Engineer: The target is an ATPase from a Moraxellaceae bacterium: MTTLRARDVIDQAHAFHSHLSGYFAGLGEASANERVQLLYSYLSQHEKLLSQVLTRYRGDAPRRLMDTWLQNVPDDRSLQACALLNLEPDTAAEDVITASLTYDDCLIALYKSMQAATTQPELREMFENLQAMEEQEKHRTTLNMQSLYDW

The starting antibody Fv, numbered sequentially along each chain, is: VH: QVQLVQSGAEVKKPGASVKVSCRASGYTSTSRVISWVRQAPGQGLEWMGWIQLDSGKTDYSQKLQGRVTMTTDTSTNTVYMELRTLQSDDTAVYYCARWVRPRGSSIFGDYMFVWGQGTTVTVSS VL: DVVMTQSPLSLPVTLGQPASISCRSSQSNPLLILLKDLNWFQQGPGQSPRRLIYKLSNRDSGVPDRFSGSGSGTDFTLKISRVEAEDVGVYYCMQRLPLKYTFGGGTKVEIK

Co-folded model of the target and the binder:
């Protein structure tokens, strides 16, 4: 579990977004509050789109780069701080938004750790680009939430 | 104090149905989801599904889909689990359970996990 | 579809000695484990389960410090540093994906 290819990290991030989409959808379906239902539905769809972006990125990236082994996989204990948050179906909207941003920060932290774990400039640039993508989408989500839900 | 109190033991014949109640009491957080878990004699714990007390929304385990129905009575904060077409292997202790985030607590903080006392259902000829 | 596999199924122990119980998730993606809350429960004869550990390593209120949880990736461990007579019972790991519970098969701890 400590030896990974670049593709394995991207596949793990893709699966994370895909499952987080299902996680938010499930909470929304169980909510008795229509406003919170809509928030979870938006976040679920947003995570689904992010998983699709990673699929395309993986398919478009150079195969040689994707097959490169990482020398020192970061200690996964640094990511355990992002353990399951105490979200409920009827969690207040601001707490749901905070949770979504926290999960985004976990992936940003992953990509930062992978930059530090590689000596190859091409791999470092790839993880820098993935970090920037997550930061841009985190920002877009924040703006959309403010516009759509008057947070 | 958060508590889950269940109805008493039941003895049923094969082919019958059973309806077990679970009353939630005490001050709780915003979530009012109650889960059901059963345990056959000498066996492990088996998740059956959940119900949201206020809306009546449910999700059932695939194994029990079609045989289980959960309902609510919001006036008494009670949920019901009905299992139909009982067979001898439905003999079990049936538990309701919930996790609870105290009102005002952080999503990063502690949470409680509360079990009912269990309801023994015996299915025998 | 996730399966939680515990080992051993039966664990005879000597009072005062350490004990260790393993739980493995069929989920291979370590990031997905971050979305699932790993719990440990203890169940004495004829009793409801009692939670010992939540979120991998946090002891529940009133749980003695001889109990500790750890793990990474797909492998999780509950340790009892010094087994006491009251520790007899069946131990279950459980992953919570907020509303769905997936239990391990259980490990019966008994005194030799």
């Amino acid at each position: 579990m400590t030896t990974l290819r670049a593709r394995d990290v991207i596949d793990q991030a893709h699966a994370f977004h895909s499952h987080l989409s299902g996680y938010f959808a499930g909470l929304g379906e169980a909510s008795a509050n229509e406003r919170v239902q809509l928030l979870y539905s938006y976040l679920s769809q947003h995570e689904k789109l992010l998983s699709q972006v990673l699929t395309r990125y993986r398919g478009d990236a150079p195969r040689r780069l994707m097959d490169t082994w990482l020398q020192n996989v970061p200690d996964d204990r640094s990511l355990q701080a992002c353990a399951l948050l105490n979200l409920e179906p009827d969690t207040a909207a601001e707490d749901v938004i905070t949770a979504s941003l926290t999960y985004d920060d976990c992936l940003i932290a992953l990509y930062k750790s992978m930059q530090a774990a590689t000596t190859q400039p091409e791999l470092r640039e790839m993880f820098e680009n993935l970090q920037a993508m997550e930061e841009q989408e985190k920002h877009r989500t924040t703006l959309n939430m403010q516009s759509l839900y008057d947070w | 104090q958060v508590q889950l109190v269940q109805s008493g033991a039941e003895v049923k014949k094969p082919g019958a149905s059973v309806k077990v109640s679970c009353r939630a009491s005490g001050y709780t957080s915003t979530s009012r989801v109650i889960s059901w878990v059963r345990q056959a004699p000498g066996q492990g714990l088996e998740w059956m599904g959940w119900i949201q007390l206020d809306s009546g929304k449910t999700d059932y385990s695939q194994k029990l889909q079609g045989r289980v129905t959960m309902t609510t009575d919001t006036s008494t904060n009670t949920v019901y689990m009905e299992l139909r077409t009982l067979q001898s292997d439905d003999t079990a202790v049936y538990y309701c359970a919930r996790w609870v985030r105290p009102r005002g607590s952080s999503i990063f903080g502690d949470y409680m996990f509360v079990w009912g006392q269990g309801t023994t259902v015996t299915v025998s000829s | 579809d996730v399966v939680m596999t515990q080992s051993p199924l039966s664990l005879p122990v000597t009072l005062g000695q350490p004990a260790s119980i393993s739980c493995r998730s069929s989920q291979s993606n370590p990031l997905l484990i971050l979305l699932k809350d790993l719990n440990w429960f203890q169940q004495g004869p004829g009793q409801s389960p009692r939670r010992l550990i939540y979120k991998l390593s946090n002891r529940d209120s009133g749980v003695p410090d001889r109990f500790s949880g750890s793990g990474s990736g797909t492998d999780f461990t509950l340790k009892i540093s010094r087994v006491e007579a009251e520790d007899v019972g069946v131990y279950y790991c459980m992953q919570r994906l907020p509303l769905k519970y997936t239990f391990g098969g259980g490990t019966k701890v008994e005194i030799k």

Analyst: All structures and changes in binding here are predictions, not measurements.

Engineer: VL L31, in CDR-L1, rests against target Q12, F16 and L79. Is VL L31K predicted to be beneficial, detrimental or neutral?

Analyst: Detrimental, by a large margin. The lysine finds no steady contact and the pose shifts. VL L32 loses target H19, VL L35 loses target F16, and VH W99 loses its packing against target N86. A charged side chain probably suits this largely hydrophobic patch poorly. The starting design remains the baseline.

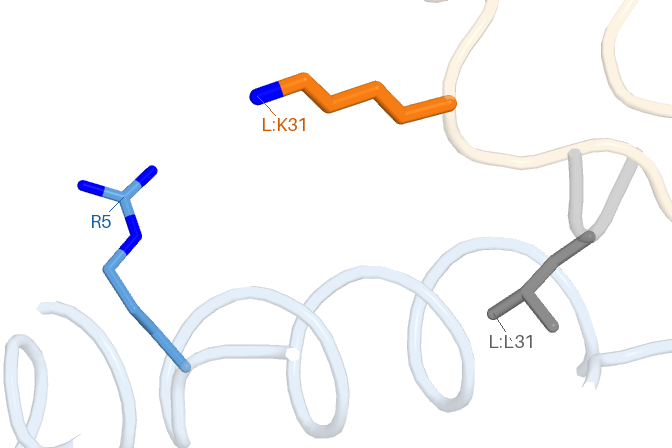
VL L31K near target R5, with the old binder laid onto the new pose, the old side chain gray, the new one orange and target residues blue. Throughout, dashed lines are the polar contacts of just the one model drawn; a bond that most other predictions lack is treated as absent in the text.

Engineer: VH S31, in CDR-H1, lies against target E88 and hydrogen-bonds to it through the backbone. Would VH S31N likely compromise the hold on the target?

Analyst: Unlikely; the hold is predicted to tighten. Asparagine gives up that hydrogen bond but packs against both target E88 and P89. Elsewhere, VH R101 gains packing with target E88, VH I107 with target L87, and VL L35 with target L84. The slightly longer polar side chain may fit this loop more closely. This design becomes the baseline.

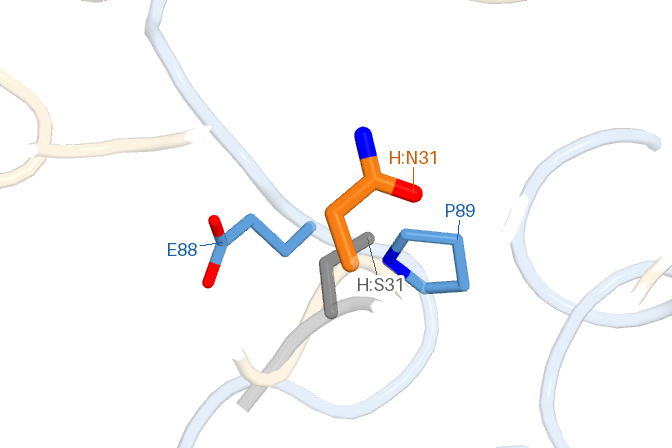
VH S31N beside target E88 and P89.

Engineer: VL L31 now sits against target Q12 and F16, and VL D37 against target L84. With VL L31I+D37N, how would the binder fare relative to the baseline?

Analyst: Likely worse, so neither change is kept. Isoleucine only grazes target A15, and asparagine has no steady partner. VH S29 and T30 lose hydrogen bonds to target E88, although VH V33 and S55 gain some packing. Leucine's shape may matter as well as its hydrophobicity, but the two changes cannot be judged separately.

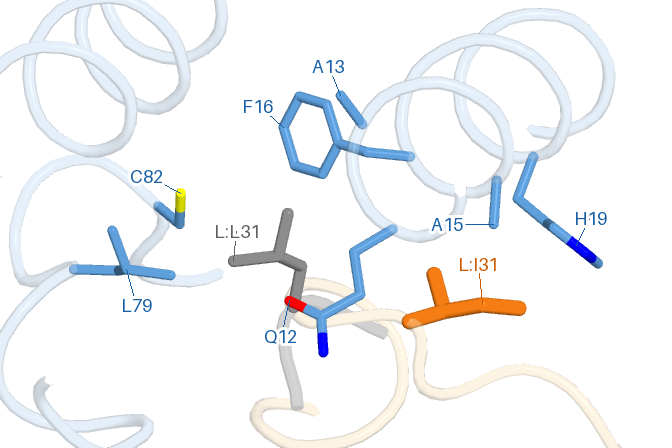
VL L31I with nearby target residues, including Q12, A15, F16 and L79.

Engineer: VL P30 touches target Q12. Tell me what VL P30W does to affinity.

Analyst: It leaves predicted affinity about unchanged, and proline stays. Tryptophan reaches target L4, D76, L79 and L110, and its backbone hydrogen-bonds to target Q12. Meanwhile, VH T30, N31 and R101 lose contacts with target D90, P89 and N86, respectively. Those losses may cancel what the large ring gains.

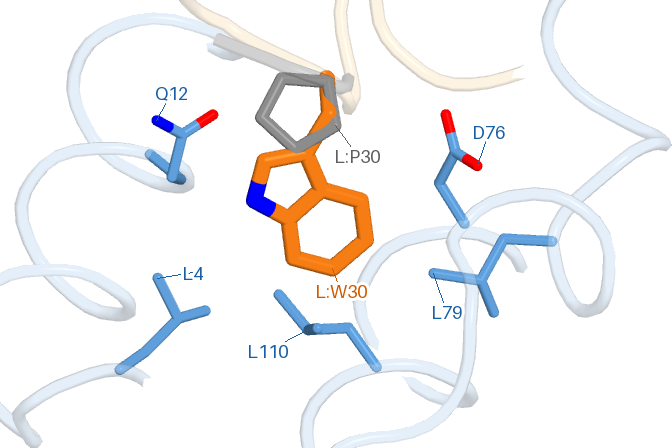
VL P30W among target L4, Q12, D76, L79 and L110.

Engineer: VH I107, in CDR-H3, nestles against target L85, N86, L87, D95 and A99, with a backbone-to-backbone hydrogen bond to N86. Is the VH I107M design going to bind worse?

Analyst: No, about equally in the prediction. Methionine keeps all those contacts and adds target T98, while VH R101 loses its hydrogen bond to the target N86 backbone. The site seems to accept either hydrophobic side chain, and both can make the same backbone bond. The baseline keeps isoleucine.

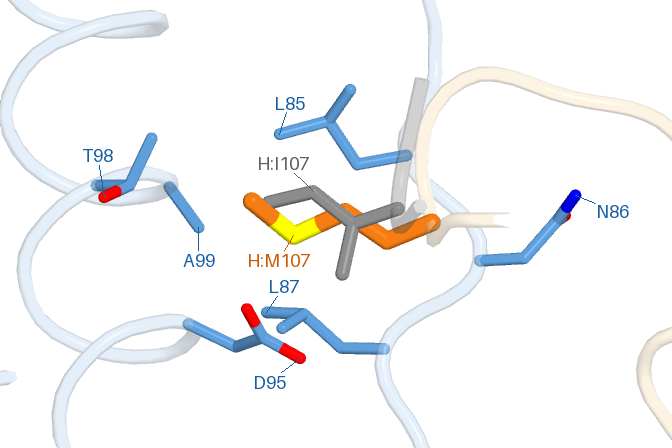
VH I107M against target L85, N86, L87, D95, T98 and A99.

Engineer: VL R96, in CDR-L3, hydrogen-bonds to target N86. Does VL R96N bind less well than the baseline?

Analyst: Yes, it is predicted to bind far less well. Asparagine makes no steady contact, the pose shifts, and VH T30, N31 and R101 lose packing along target E88 to D90. Asparagine can form hydrogen bonds, but is probably too short to replace this one. Arginine stays.

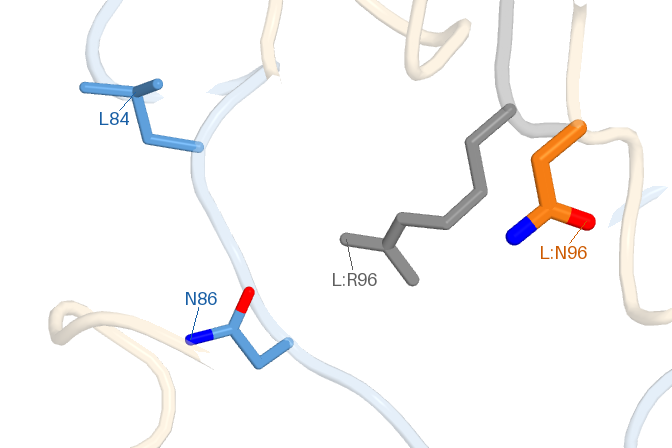
VL R96N near target L84 and N86.

Engineer: VH N31 lies against target E88 and P89. VH R101 packs against and hydrogen-bonds to target N86 and E88, and forms a salt bridge with target D95. Which label fits VH N31R+R101Y: beneficial, detrimental or neutral?

Analyst: Strongly detrimental in the prediction, so the baseline stands. The new arginine touches only target E88. Tyrosine still packs against target N86 and E88 and hydrogen-bonds to E88, but the salt bridge is gone. VH S29 and T30 also lose their bonds to target E88. Removing a positive charge beside target D95 is a plausible cause, though either change could contribute.

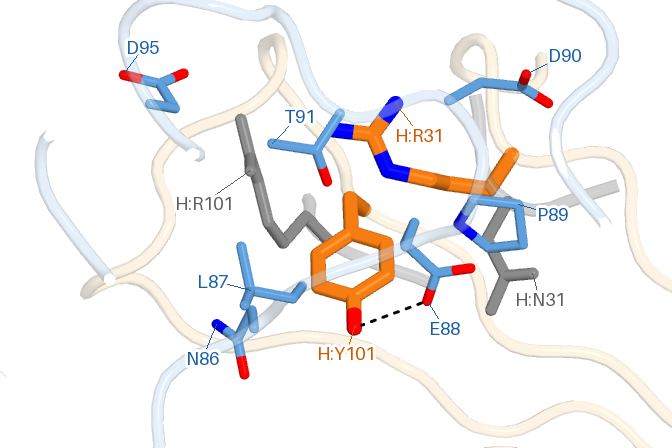
VH N31R+R101Y along the target's N86 to T91 loop and D95.

Engineer: VH D54, in CDR-H2, just brushes target A32, and VH Y111 leans on target N86. Would VH D54H+Y111R likely weaken the hold?

Analyst: Yes, likely by a lot, and both are dropped. Histidine has no steady contact, while arginine keeps the packing against target N86 and adds a hydrogen bond to it. Despite a few other gains, VH S29, T30 and N31 lose contacts along target E88 to D90. The contacts don't clearly explain so large a decline.

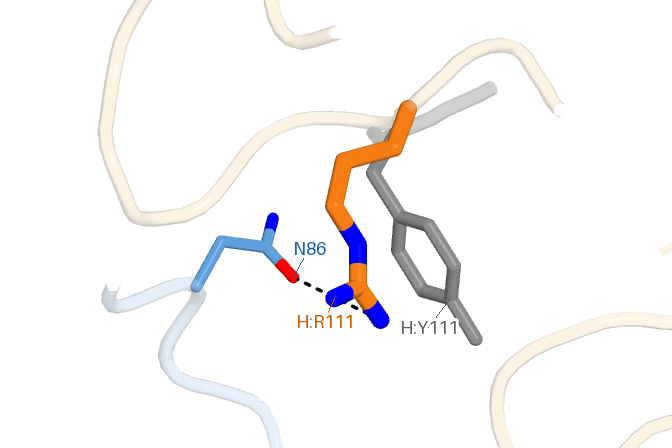
VH Y111R beside target N86.

Engineer: VH K57 lightly touches target E29, S31 and Q37, and VL R96 has its hydrogen bond to target N86. Were the binder to carry VH K57R+R96V, with the second change in VL, how would it fare?

Analyst: Likely far worse than the baseline, which stays. The antibody adopts a different pose, where VH R57 has no steady partner and the VL V96 backbone bonds to target Q136. As with VL R96N, the bond to target N86 disappears and the pose moves. That suggests VL R96 helps position the antibody, although the VH change may also matter.

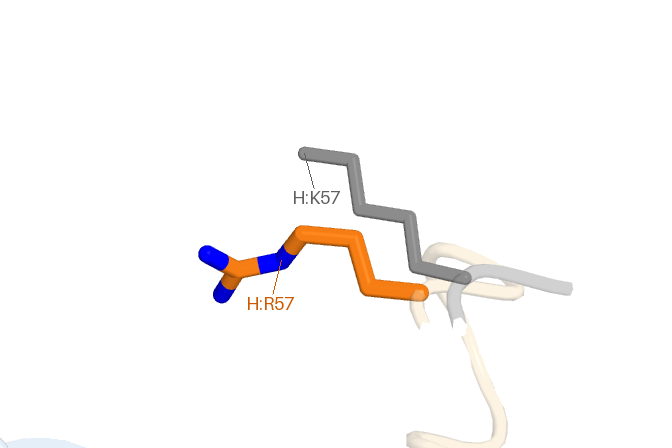
VH K57R, with the old binder laid onto the new pose and no target residue close enough to draw.

Engineer: VH D54 has only its light touch on target A32, while VL L99, in CDR-L3, rests on target P89. What does VH D54N + VL L99S do to affinity?

Analyst: It lowers predicted affinity sharply, so neither is carried forward. Neither new residue holds a steady contact. VH N31 also loses target P89, and VH R101 loses target N86. Small, polar serine probably cannot cover the proline ring as leucine does, but neither change is seen alone.

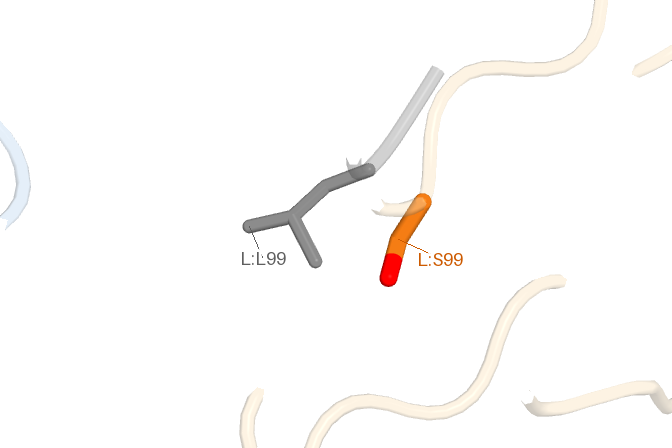
VL L99S, with the old binder laid onto the new pose and no target residue near enough to show.

Engineer: VH Q52 packs against target A30, and VL L32 against target A15, F16 and H19. Is VH Q52N + VL L32V going to bind worse?

Analyst: No, it is predicted to bind better and becomes the baseline. Asparagine hydrogen-bonds to the target A30 backbone, and valine keeps target A15 and H19 while releasing F16. VH V33 and S55 gain packing with target P89 and A32. There are apparent costs: VH D54 comes near the like-charged target D90, and VH T30, VH N31 and VL N29 lose contacts. The shorter side chains may let the loops seat better, but the credit belongs to the pair.

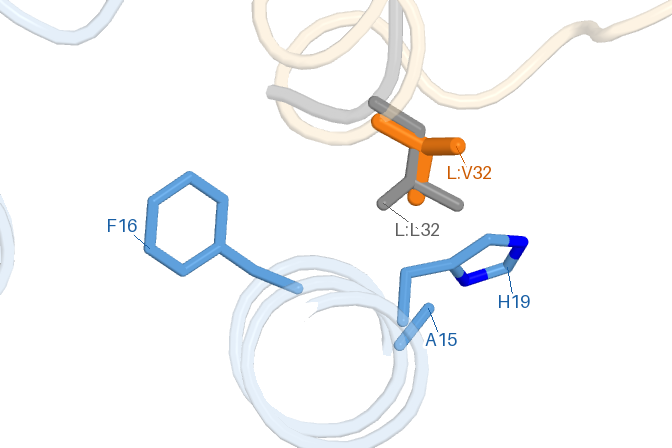
VL L32V beside target A15, F16 and H19.

Engineer: VL D37 now only skims target L84. Does VL D37H bind less well than this baseline?

Analyst: Yes, less well by prediction. Histidine packs against target L84 and hydrogen-bonds to its backbone, while the framework residue VL G73 loses a backbone bond to target D76. That exchange doesn't obviously account for the decline. Aspartate stays.

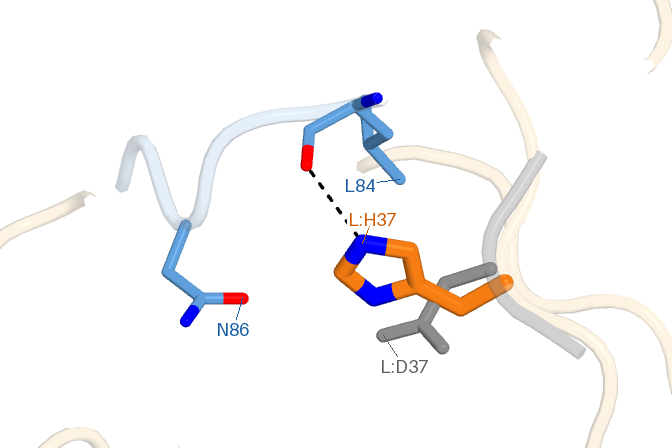
VL D37H near target L84 and N86.

Engineer: VH S106 makes faint contact with target N86, and VL V32 sits against target A15 and H19. Choose a label for VH S106I + VL V32I: beneficial, detrimental or neutral.

Analyst: Detrimental, as modelled, so the baseline holds. VH I106 finds no steady partner, and VL I32 touches the same residues as valine. VH R101 and VL N29 gain hydrogen bonds, but VL L35 loses both its packing and its backbone bond with target Y23. Extra bulk may unsettle CDR-L1, though either change could be responsible.

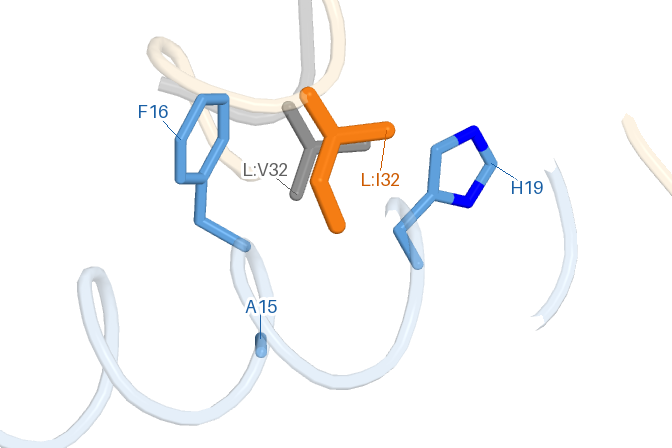
VL V32I with target A15, F16 and H19.

Engineer: VH L53, in CDR-H2, has no steady target contact. Would VH L53R likely compromise the hold?

Analyst: Unlikely; the predicted hold stays about the same. Arginine finds no partner either, so this position probably contributes little directly. Leucine is retained.

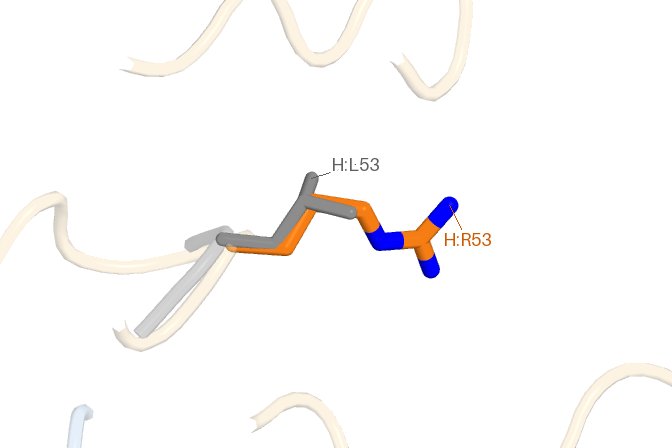
VH L53R, with no target residue close enough to draw.

Engineer: Which design is best overall?

Analyst: The one carrying VH S31N+Q52N and VL L32V. It is predicted to bind far better than the start, with a confidently modelled interface. Its sequence is: VH: QVQLVQSGAEVKKPGASVKVSCRASGYTSTNRVISWVRQAPGQGLEWMGWINLDSGKTDYSQKLQGRVTMTTDTSTNTVYMELRTLQSDDTAVYYCARWVRPRGSSIFGDYMFVWGQGTTVTVSS VL: DVVMTQSPLSLPVTLGQPASISCRSSQSNPLVILLKDLNWFQQGPGQSPRRLIYKLSNRDSGVPDRFSGSGSGTDFTLKISRVEAEDVGVYYCMQRLPLKYTFGGGTKVEIK

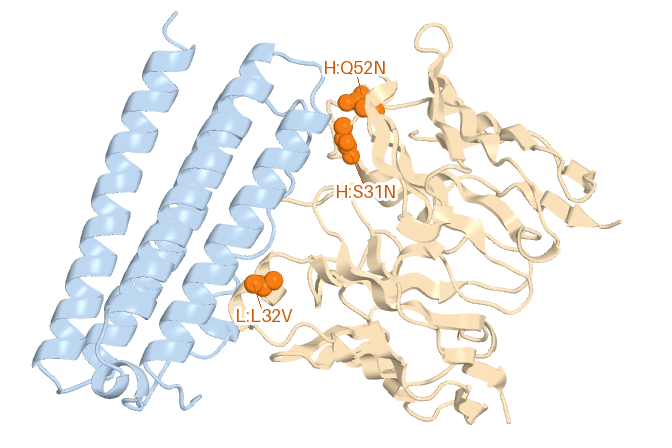
The whole final complex, with the target pale blue, the binder pale orange and side chains that differ from the start as orange spheres.

Engineer: What does this target want from a binder?

Analyst: The predictions favor a close grip on the target's L84 to D90 loop. Target N86 takes hydrogen bonds from VL R96, VH R101 and the CDR-H3 backbone. That calls for a long donor at VL 96, while a positive charge at VH 101 suits target E88 and D95. They also favor asparagine at VH 31, isoleucine or methionine at VH 107, and probably a hydrophobic VL 99 over target P89.

On the helices, hydrophobic VL L31, V32 and L35 cover the target surface around F16, H19 and Y23. Valine at VL 32 is favored together with asparagine at VH 52.

The predictions argue against lysine at VL 31, shortening VL R96, and histidine at VL 37. Extra contacts alone are a poor guide, since several designs add them with no predicted gain.